Interviewer: The target is an Xcc1710-like domain-containing protein from Pseudomonadota, with this sequence: MVTADRKVIQSYGKNGFKISNENFTGPILVFPSLVTAWDVPETPKDLEITHFAPLIGADDVDVVLFGGGEKAVFLPPDIREMLNAQGLAVESMDTGAACRTYNVLLAEERRIAAALYPTQ

The starting binder is: SYTPRQIFTKFAVHLAENYPDLTTPKRIEIAKAALSEVLRIDGLGANMPMEDMLKIVDRKVEELR

In silico complex, binder last:
């Protein structure tokens, strides 16, 4: 049975996000059924593989949409390779594009999550 | 080479990056139309570069927006 509780990204900005009528401050992880704070450094350049542990542990995610803020930030190749080894493909883009892509793929019932920094 | 699911994802990303004003239903419509055309081209599974596939997406935006 499919519930009506799928998490849809409604807006984003410098302070955070509005998702299914709830507001979130700071970086977040968005799954179809759950939104949680993402405990990461202020700058995306300081990301390490350990910061992706919640995504690696999820059984229902094939693709991670990474929104690095106002502009796209690409993950170091070794982190991307380690995530690929865990079955996770990563698409990097600015946060706005990630939110828009997330909503498309959610509507298509794809196995996705979004890892998002706010815009500045 | 890309699977059809991977191609759809790349199309959704491209639309989100380059056409921020489209609605979610319109992006889905355009991405599906572009994917259908790409899959009908017998060379797809062999060798069409993503760059050329994205040109088809851009044309579908002009046709369907």
């Amino acid at each position: 049975m499919v519930t009506a509780d799928r998490k849809v990204i409604q807006s984003y900005g410098k302070n955070g996000f509005k998702i299914s009528n709830e507001n979130f401050t700071g970086p977040i992880l968005v799954f179809p059924s759950l939104v949680t704070a993402w405990d990461v450094p202020e700058t995306p350049k300081d990301l390490e593989i350990t910061h992706f542990a919640p995504l690696i542990g999820a059984d229902d995610v094939d693709v991670v949409l990474f929104g690095g803020g106002e502009k796209a930030v690409f993950l170091p190749p070794d982190i991307r390779e380690m995530l690929n080894a865990q079955g996770l493909a990563v698409e990097s883009m600015d946060t706005g594009a990630a939110c828009r892509t997330y909503n498309v793929l959610l509507a298509e019932e794809r196995r996705i999550a979004a890892a998002l920094y706010p815009t500045q | 080479s890309y699977t059809p699911r991977q191609i759809f994802t790349k199309f959704a990303v491209h639309l989100a990056e380059n056409y921020p004003d489209l609605t979610t239903p319109k992006r889905i419509e355009i991405a599906k139309a572009a994917l259908s055309e790409v899959l009908r081209i017998d060379g797809l599974g062999a060798n069409m570069p993503m760059e050329d596939m994205l040109k088809i997406v851009d044309r579908k935006v002009e046709e369907l927006r």

Designer: All structures and binding effects here are computed predictions that would need confirming by experiment.

Interviewer: What does R5K do to the binder?

Designer: R5, in helix 1, forms a salt bridge with target D62 but also lies against the like-charged target R110. Predicted binding is improved, so R5K becomes the working design. K5 gives up the salt bridge, stays against R110 and gains a backbone hydrogen bond with it. Lysine may fit beside that arginine more comfortably.

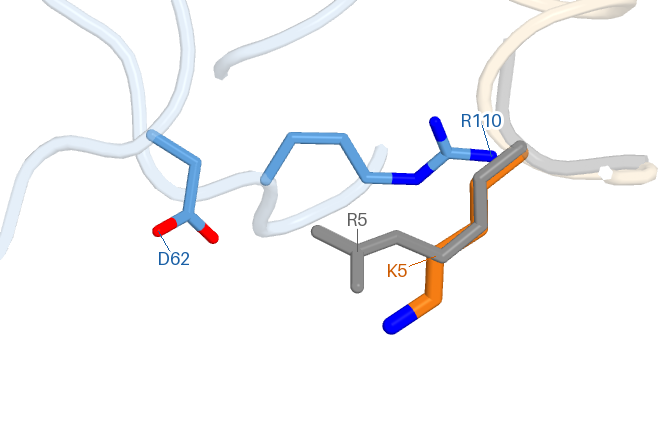
R5K is shown near target D62 and R110, with the old side chain gray, the new one orange and target residues blue. Here and below, any dashes link polar atoms that lie close in one sampled model; the text counts only contacts that most of the models share.

Interviewer: How about A12Y, in the same helix?

Designer: A12 rests against target V104. With tyrosine, predicted binding is greatly reduced, and the binder has no reliable placement. A large ring probably cannot fit where alanine's methyl group sits.

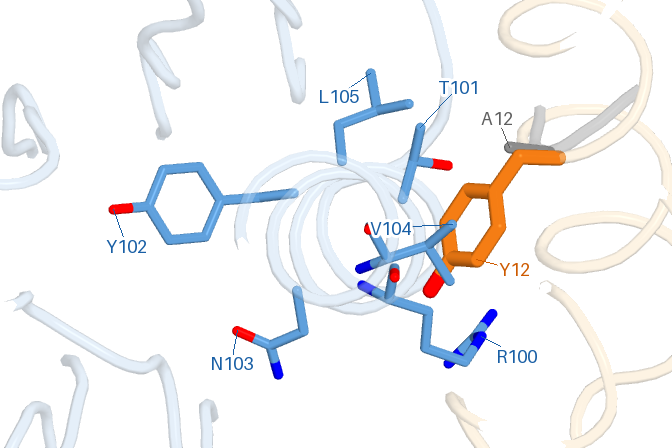
A12Y is overlaid on the earlier pose, near target T101, V104 and L105.

Interviewer: And I28R, in helix 2?

Designer: I28 also touches target V104. This variant has sharply reduced predicted binding, and its position on the target is uncertain. A long, charged side chain is likely a poor partner for the nonpolar valine.

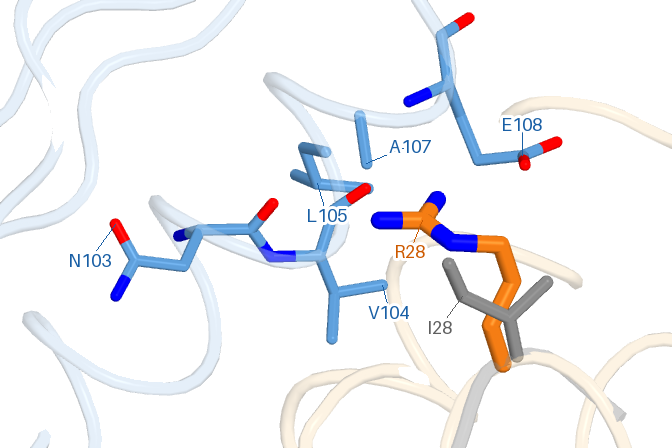
I28R is placed on the earlier pose beside target V104, A107 and E108.

Interviewer: What happens with S36A?

Designer: S36, in helix 2, has no consistent contact with the target. Predicted binding is essentially unchanged. Alanine makes no lasting contact either, which probably explains why losing the hydroxyl matters little. The working design keeps serine.

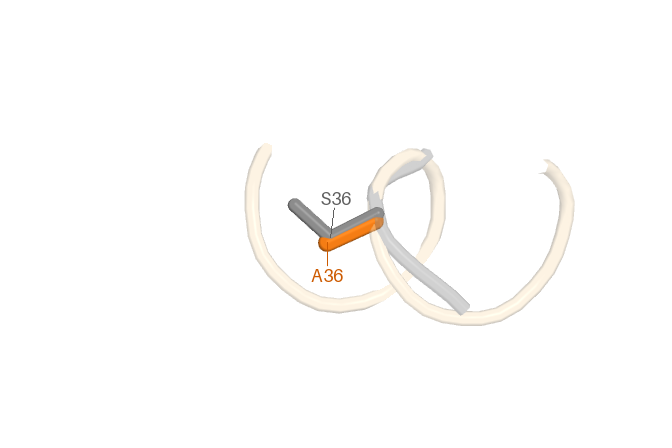
S36A is shown with no target residue close enough to draw.

Interviewer: What about A16L?

Designer: A16, in helix 1, sits against target A97 and R100 and has a backbone hydrogen bond with R100. Leucine leaves predicted binding much reduced, with no dependable model of the complex. The chains approach closely here, so extra bulk may push them apart.

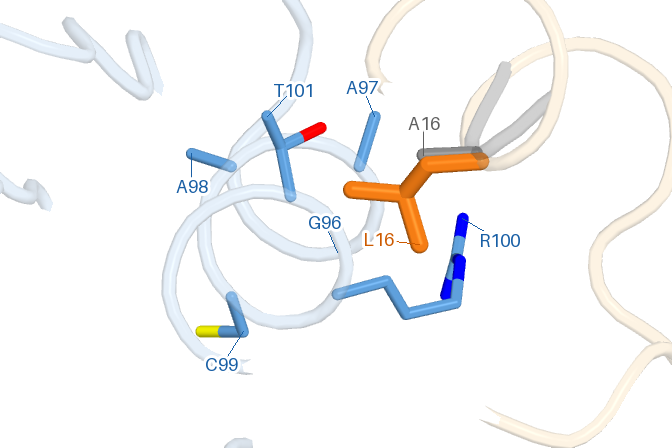
A16L is overlaid on the earlier pose among target A97, R100 and T101.

Interviewer: How does T9Y fare?

Designer: T9, in helix 1, only grazes target E91, L105 and R110. Predicted binding is greatly reduced, and no clear bound arrangement emerges. Light contact need not mean spare room, and tyrosine may simply be too large.

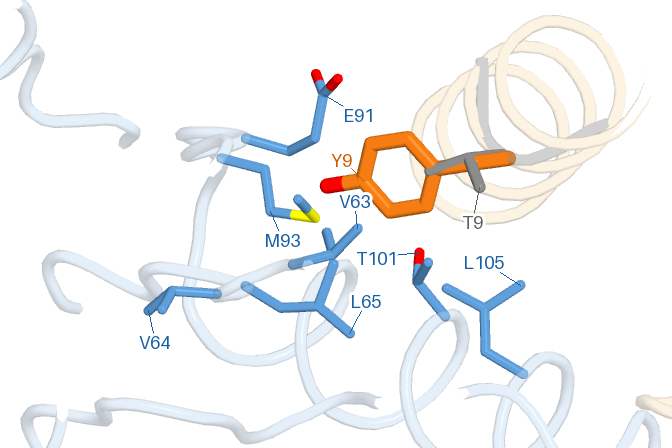
T9Y is set on the earlier pose near target V63, E91, M93 and L105.

Interviewer: What does K10P do?

Designer: K10, in helix 1, lies against target E91 and forms a salt bridge with it. The result is a large reduction in predicted binding, with the docking unresolved. Proline removes the positive charge and, lacking a backbone amide hydrogen, may also distort the helix.

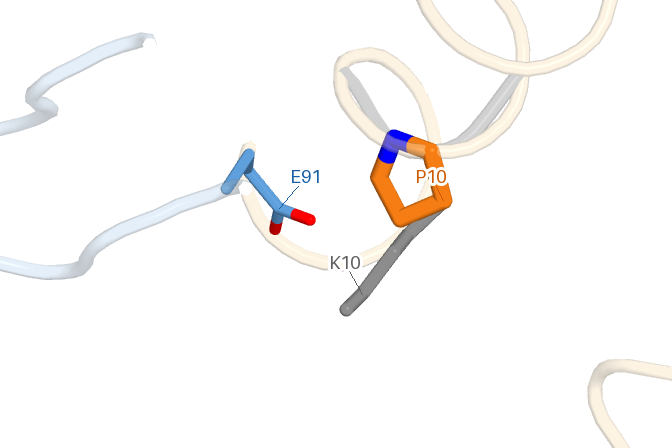
K10P is overlaid on the earlier pose beside target E91.

Interviewer: Back at binder position 5, what about K5M?

Designer: K5 touches target R110 and has that backbone hydrogen bond with it. Predicted binding is strongly reduced, and the binder cannot be placed with confidence. Methionine is similar in length but neutral, so a positive, polar side chain seems to matter, perhaps because acidic target residues such as D62 are nearby.

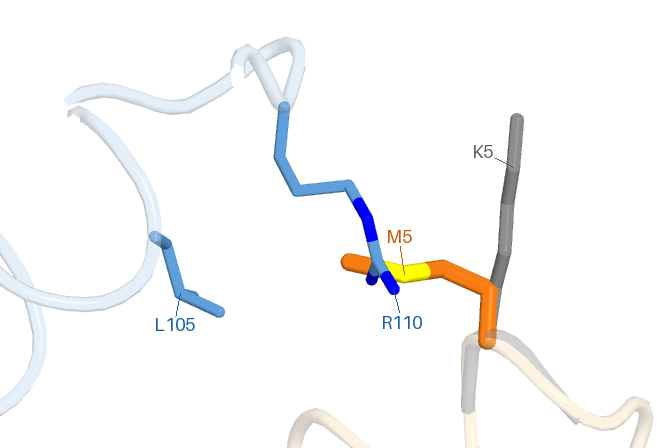
K5M is placed on the earlier pose near target L105 and R110.

Interviewer: And F8Q?

Designer: F8, in helix 1, nestles against target V104, L105 and E108. With glutamine, predicted binding is greatly reduced, and the model offers no trustworthy contacts. A flexible polar amide probably cannot replace a broad aromatic ring over the valine and leucine.

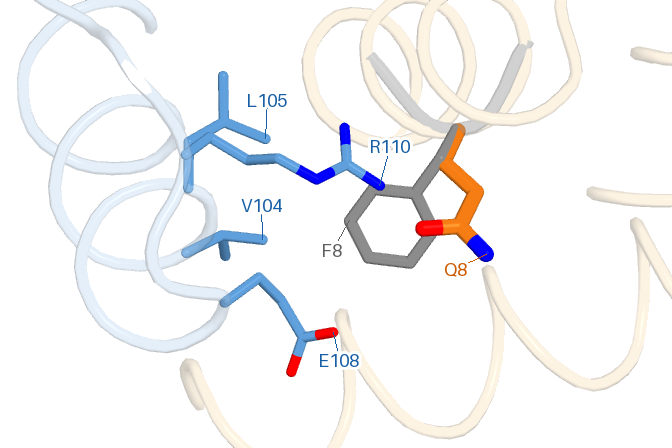
F8Q is overlaid on the earlier pose with target V104, L105, E108 and R110.

Interviewer: What comes of A12V?

Designer: This replaces the methyl group resting on target V104, and predicted binding is much reduced. V12 touches target T101 as well as V104, but binder K5 loses its backbone hydrogen bond with target R110. The branched side chain may shift the helix, so that a local gain in contact costs the fit elsewhere.

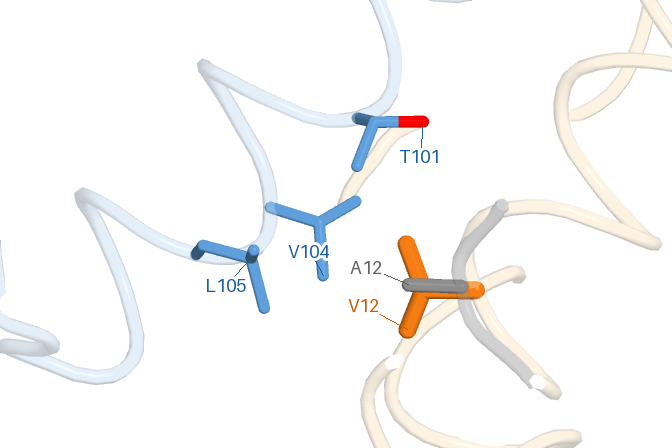
A12V is shown with target T101, V104 and L105.

Interviewer: How about K32Y?

Designer: K32, in helix 2, forms a salt bridge with target E108. Predicted binding is sharply reduced, with no well-defined bound position. Neutral tyrosine cannot preserve the charge pair, which is the likely cost.

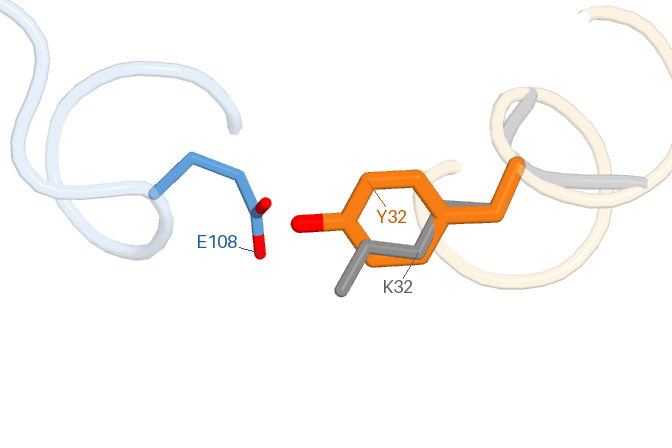
K32Y is set on the earlier pose beside target E108.

Interviewer: What happens with K10L?

Designer: It removes the lysine paired with target E91. Predicted binding is greatly reduced, and the complex is too uncertain to interpret. Leucine, unlike proline, suits a helix, so the lost salt bridge is the simplest explanation covering both variants.

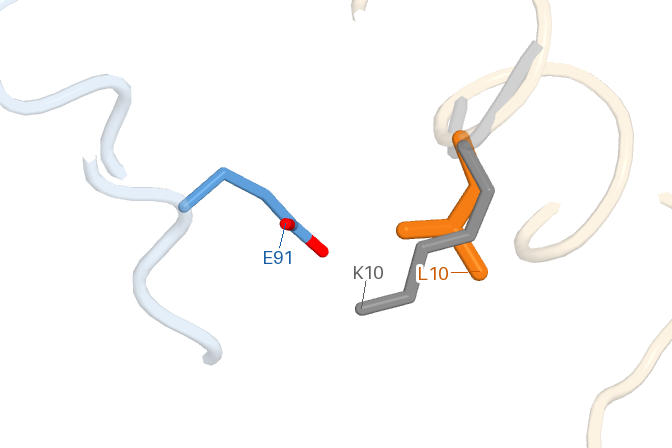
K10L is overlaid on the earlier pose next to target E91.

Interviewer: And A12Q?

Designer: Here the alanine against target V104 gives way to a longer, polar residue. The variant shows greatly reduced predicted binding and no reliable docking. Aromatic, branched and polar replacements all fare poorly, which points to size as their shared problem.

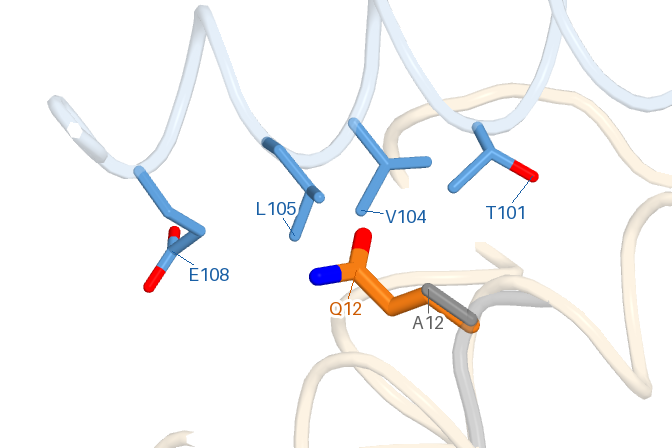
A12Q is placed on the earlier pose near target T101, V104, L105 and E108.

Interviewer: What does R27F do?

Designer: R27, in helix 2, touches target R100 and V104, bringing its positive charge close to that of R100. Predicted binding is reduced. F27 keeps only the V104 contact, while binder I28 loses its own contact with V104. The charge repulsion is gone, but the rigid ring may be awkward to accommodate.

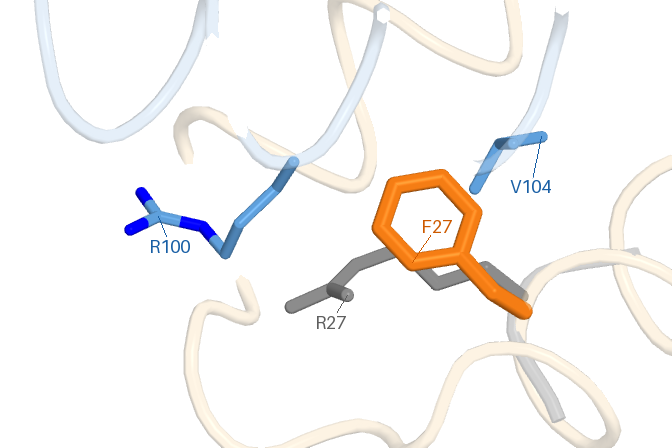
R27F is shown beside target R100 and V104.

Interviewer: How does K32E fare?

Designer: This reverses the charge of the lysine bridging to target E108. Predicted binding is strongly reduced. E32 puts a negative charge near E108, and binder I28 loses contact with target V104. Together with K32Y, this suggests the position needs a positive charge.

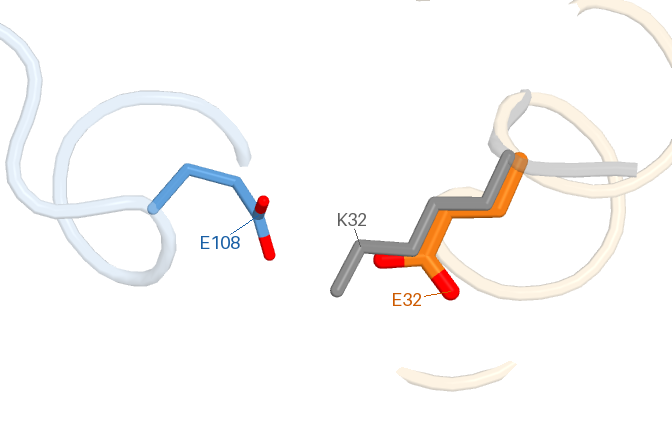
K32E is shown next to target E108.

Interviewer: What about T24V?

Designer: T24, in helix 2, leans on target V104. Valine brings a large reduction in predicted binding and leaves the binder's placement unclear. The swap roughly preserves shape but trades a hydroxyl for a methyl. The hydroxyl may matter, though the contacts do not explain why.

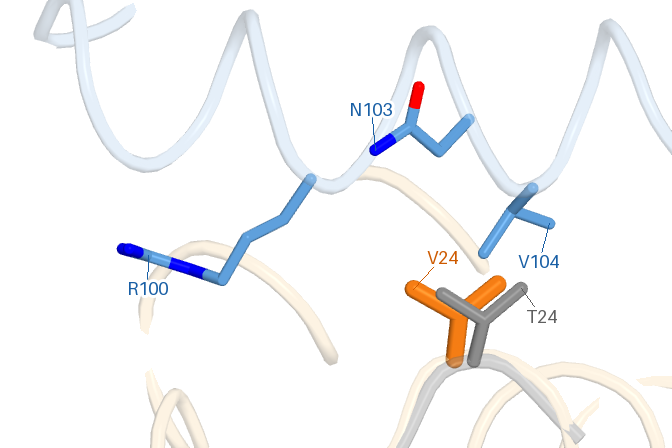
T24V is overlaid on the earlier pose with target R100, N103 and V104.

Interviewer: And V13S?

Designer: V13, in helix 1, lies against target E91 and M93. Predicted binding is much reduced, with no convincing bound arrangement. Small, polar serine probably cannot cover the methionine as valine does.

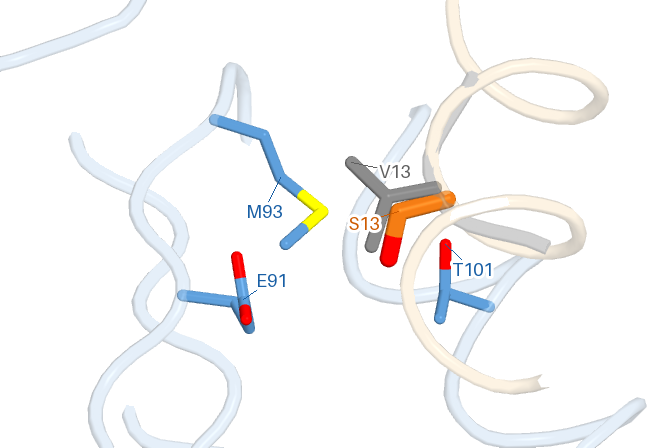
V13S is set on the earlier pose near target E91, M93 and T101.

Interviewer: What comes of A16N?

Designer: A16 is the alanine touching target A97 and R100, with a backbone hydrogen bond to the latter. With asparagine, predicted binding is greatly reduced and the docking is uncertain. Nonpolar leucine does likewise, so limited space seems more important than polarity.

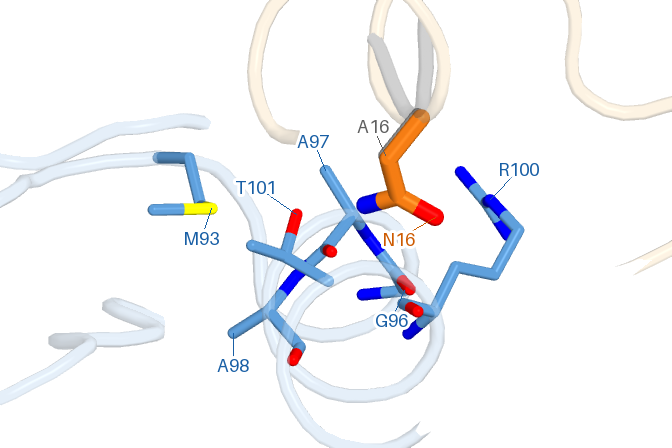
A16N is overlaid on the earlier pose among target M93, A97, R100 and T101.

Interviewer: What happens with R27A?

Designer: The working design, still carrying only R5K, has R27 against target V104 and the like-charged R100. Predicted binding is improved, and the substitution is kept. A27 only brushes V104, binder A16 gains contact with target T101, and binder I28 loses contact with V104. That loss also occurs with R27F, so it cannot alone explain either outcome. Alanine probably relieves the repulsion without phenylalanine's bulk, letting the binder settle against the target.

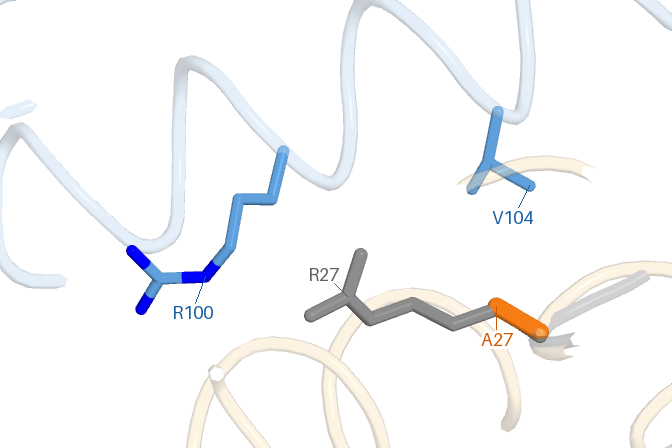
R27A is shown with target R100 and V104.

Interviewer: Which design comes out best overall?

Designer: R5K+R27A, whose predicted binding is greatly improved over the start and whose interface is modelled with confidence. Its sequence is: SYTPKQIFTKFAVHLAENYPDLTTPKAIEIAKAALSEVLRIDGLGANMPMEDMLKIVDRKVEELR

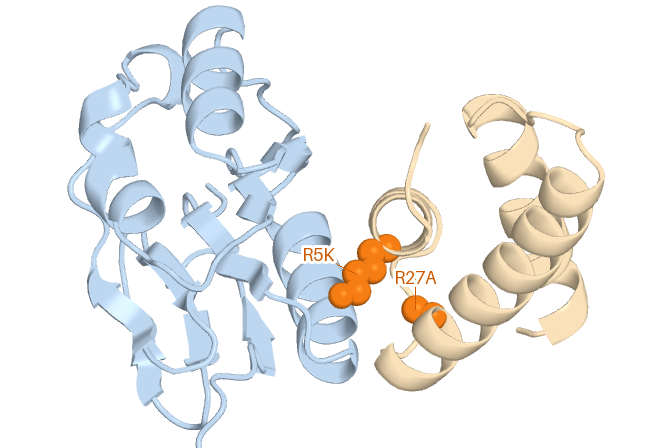
The whole final complex shows the target in pale blue and the binder in pale orange, with the R5K+R27A side chains as orange spheres.

Interviewer: What does this target want from a binder?

Designer: The predictions favor nonpolar contacts flanked by complementary charges. On binder helix 1, aromatic F8 covers target V104 and L105, and V13 covers target M93. Binder K10 and K32 supply positive partners for target E91 and E108, respectively. At binder position 5, beside target R110, lysine is preferred to arginine and strongly preferred to methionine.

They also favor small side chains where the fit appears tight: alanine at binder positions 12, 16 and 27, and threonine over tyrosine at 9, where the final design has a hydrogen bond to target R110. Binder T24 and I28 are worth keeping, ending up against target V104 and E108, respectively. Binder E17 and P20 touch target M93 and R100, respectively, in the final model, but no variant tests them.

The predictions argue against enlarging those small residues, making positions 8, 13 or 28 polar, replacing T24 with valine, removing or reversing the lysine charges, and placing arginine at binder position 27 beside target R100.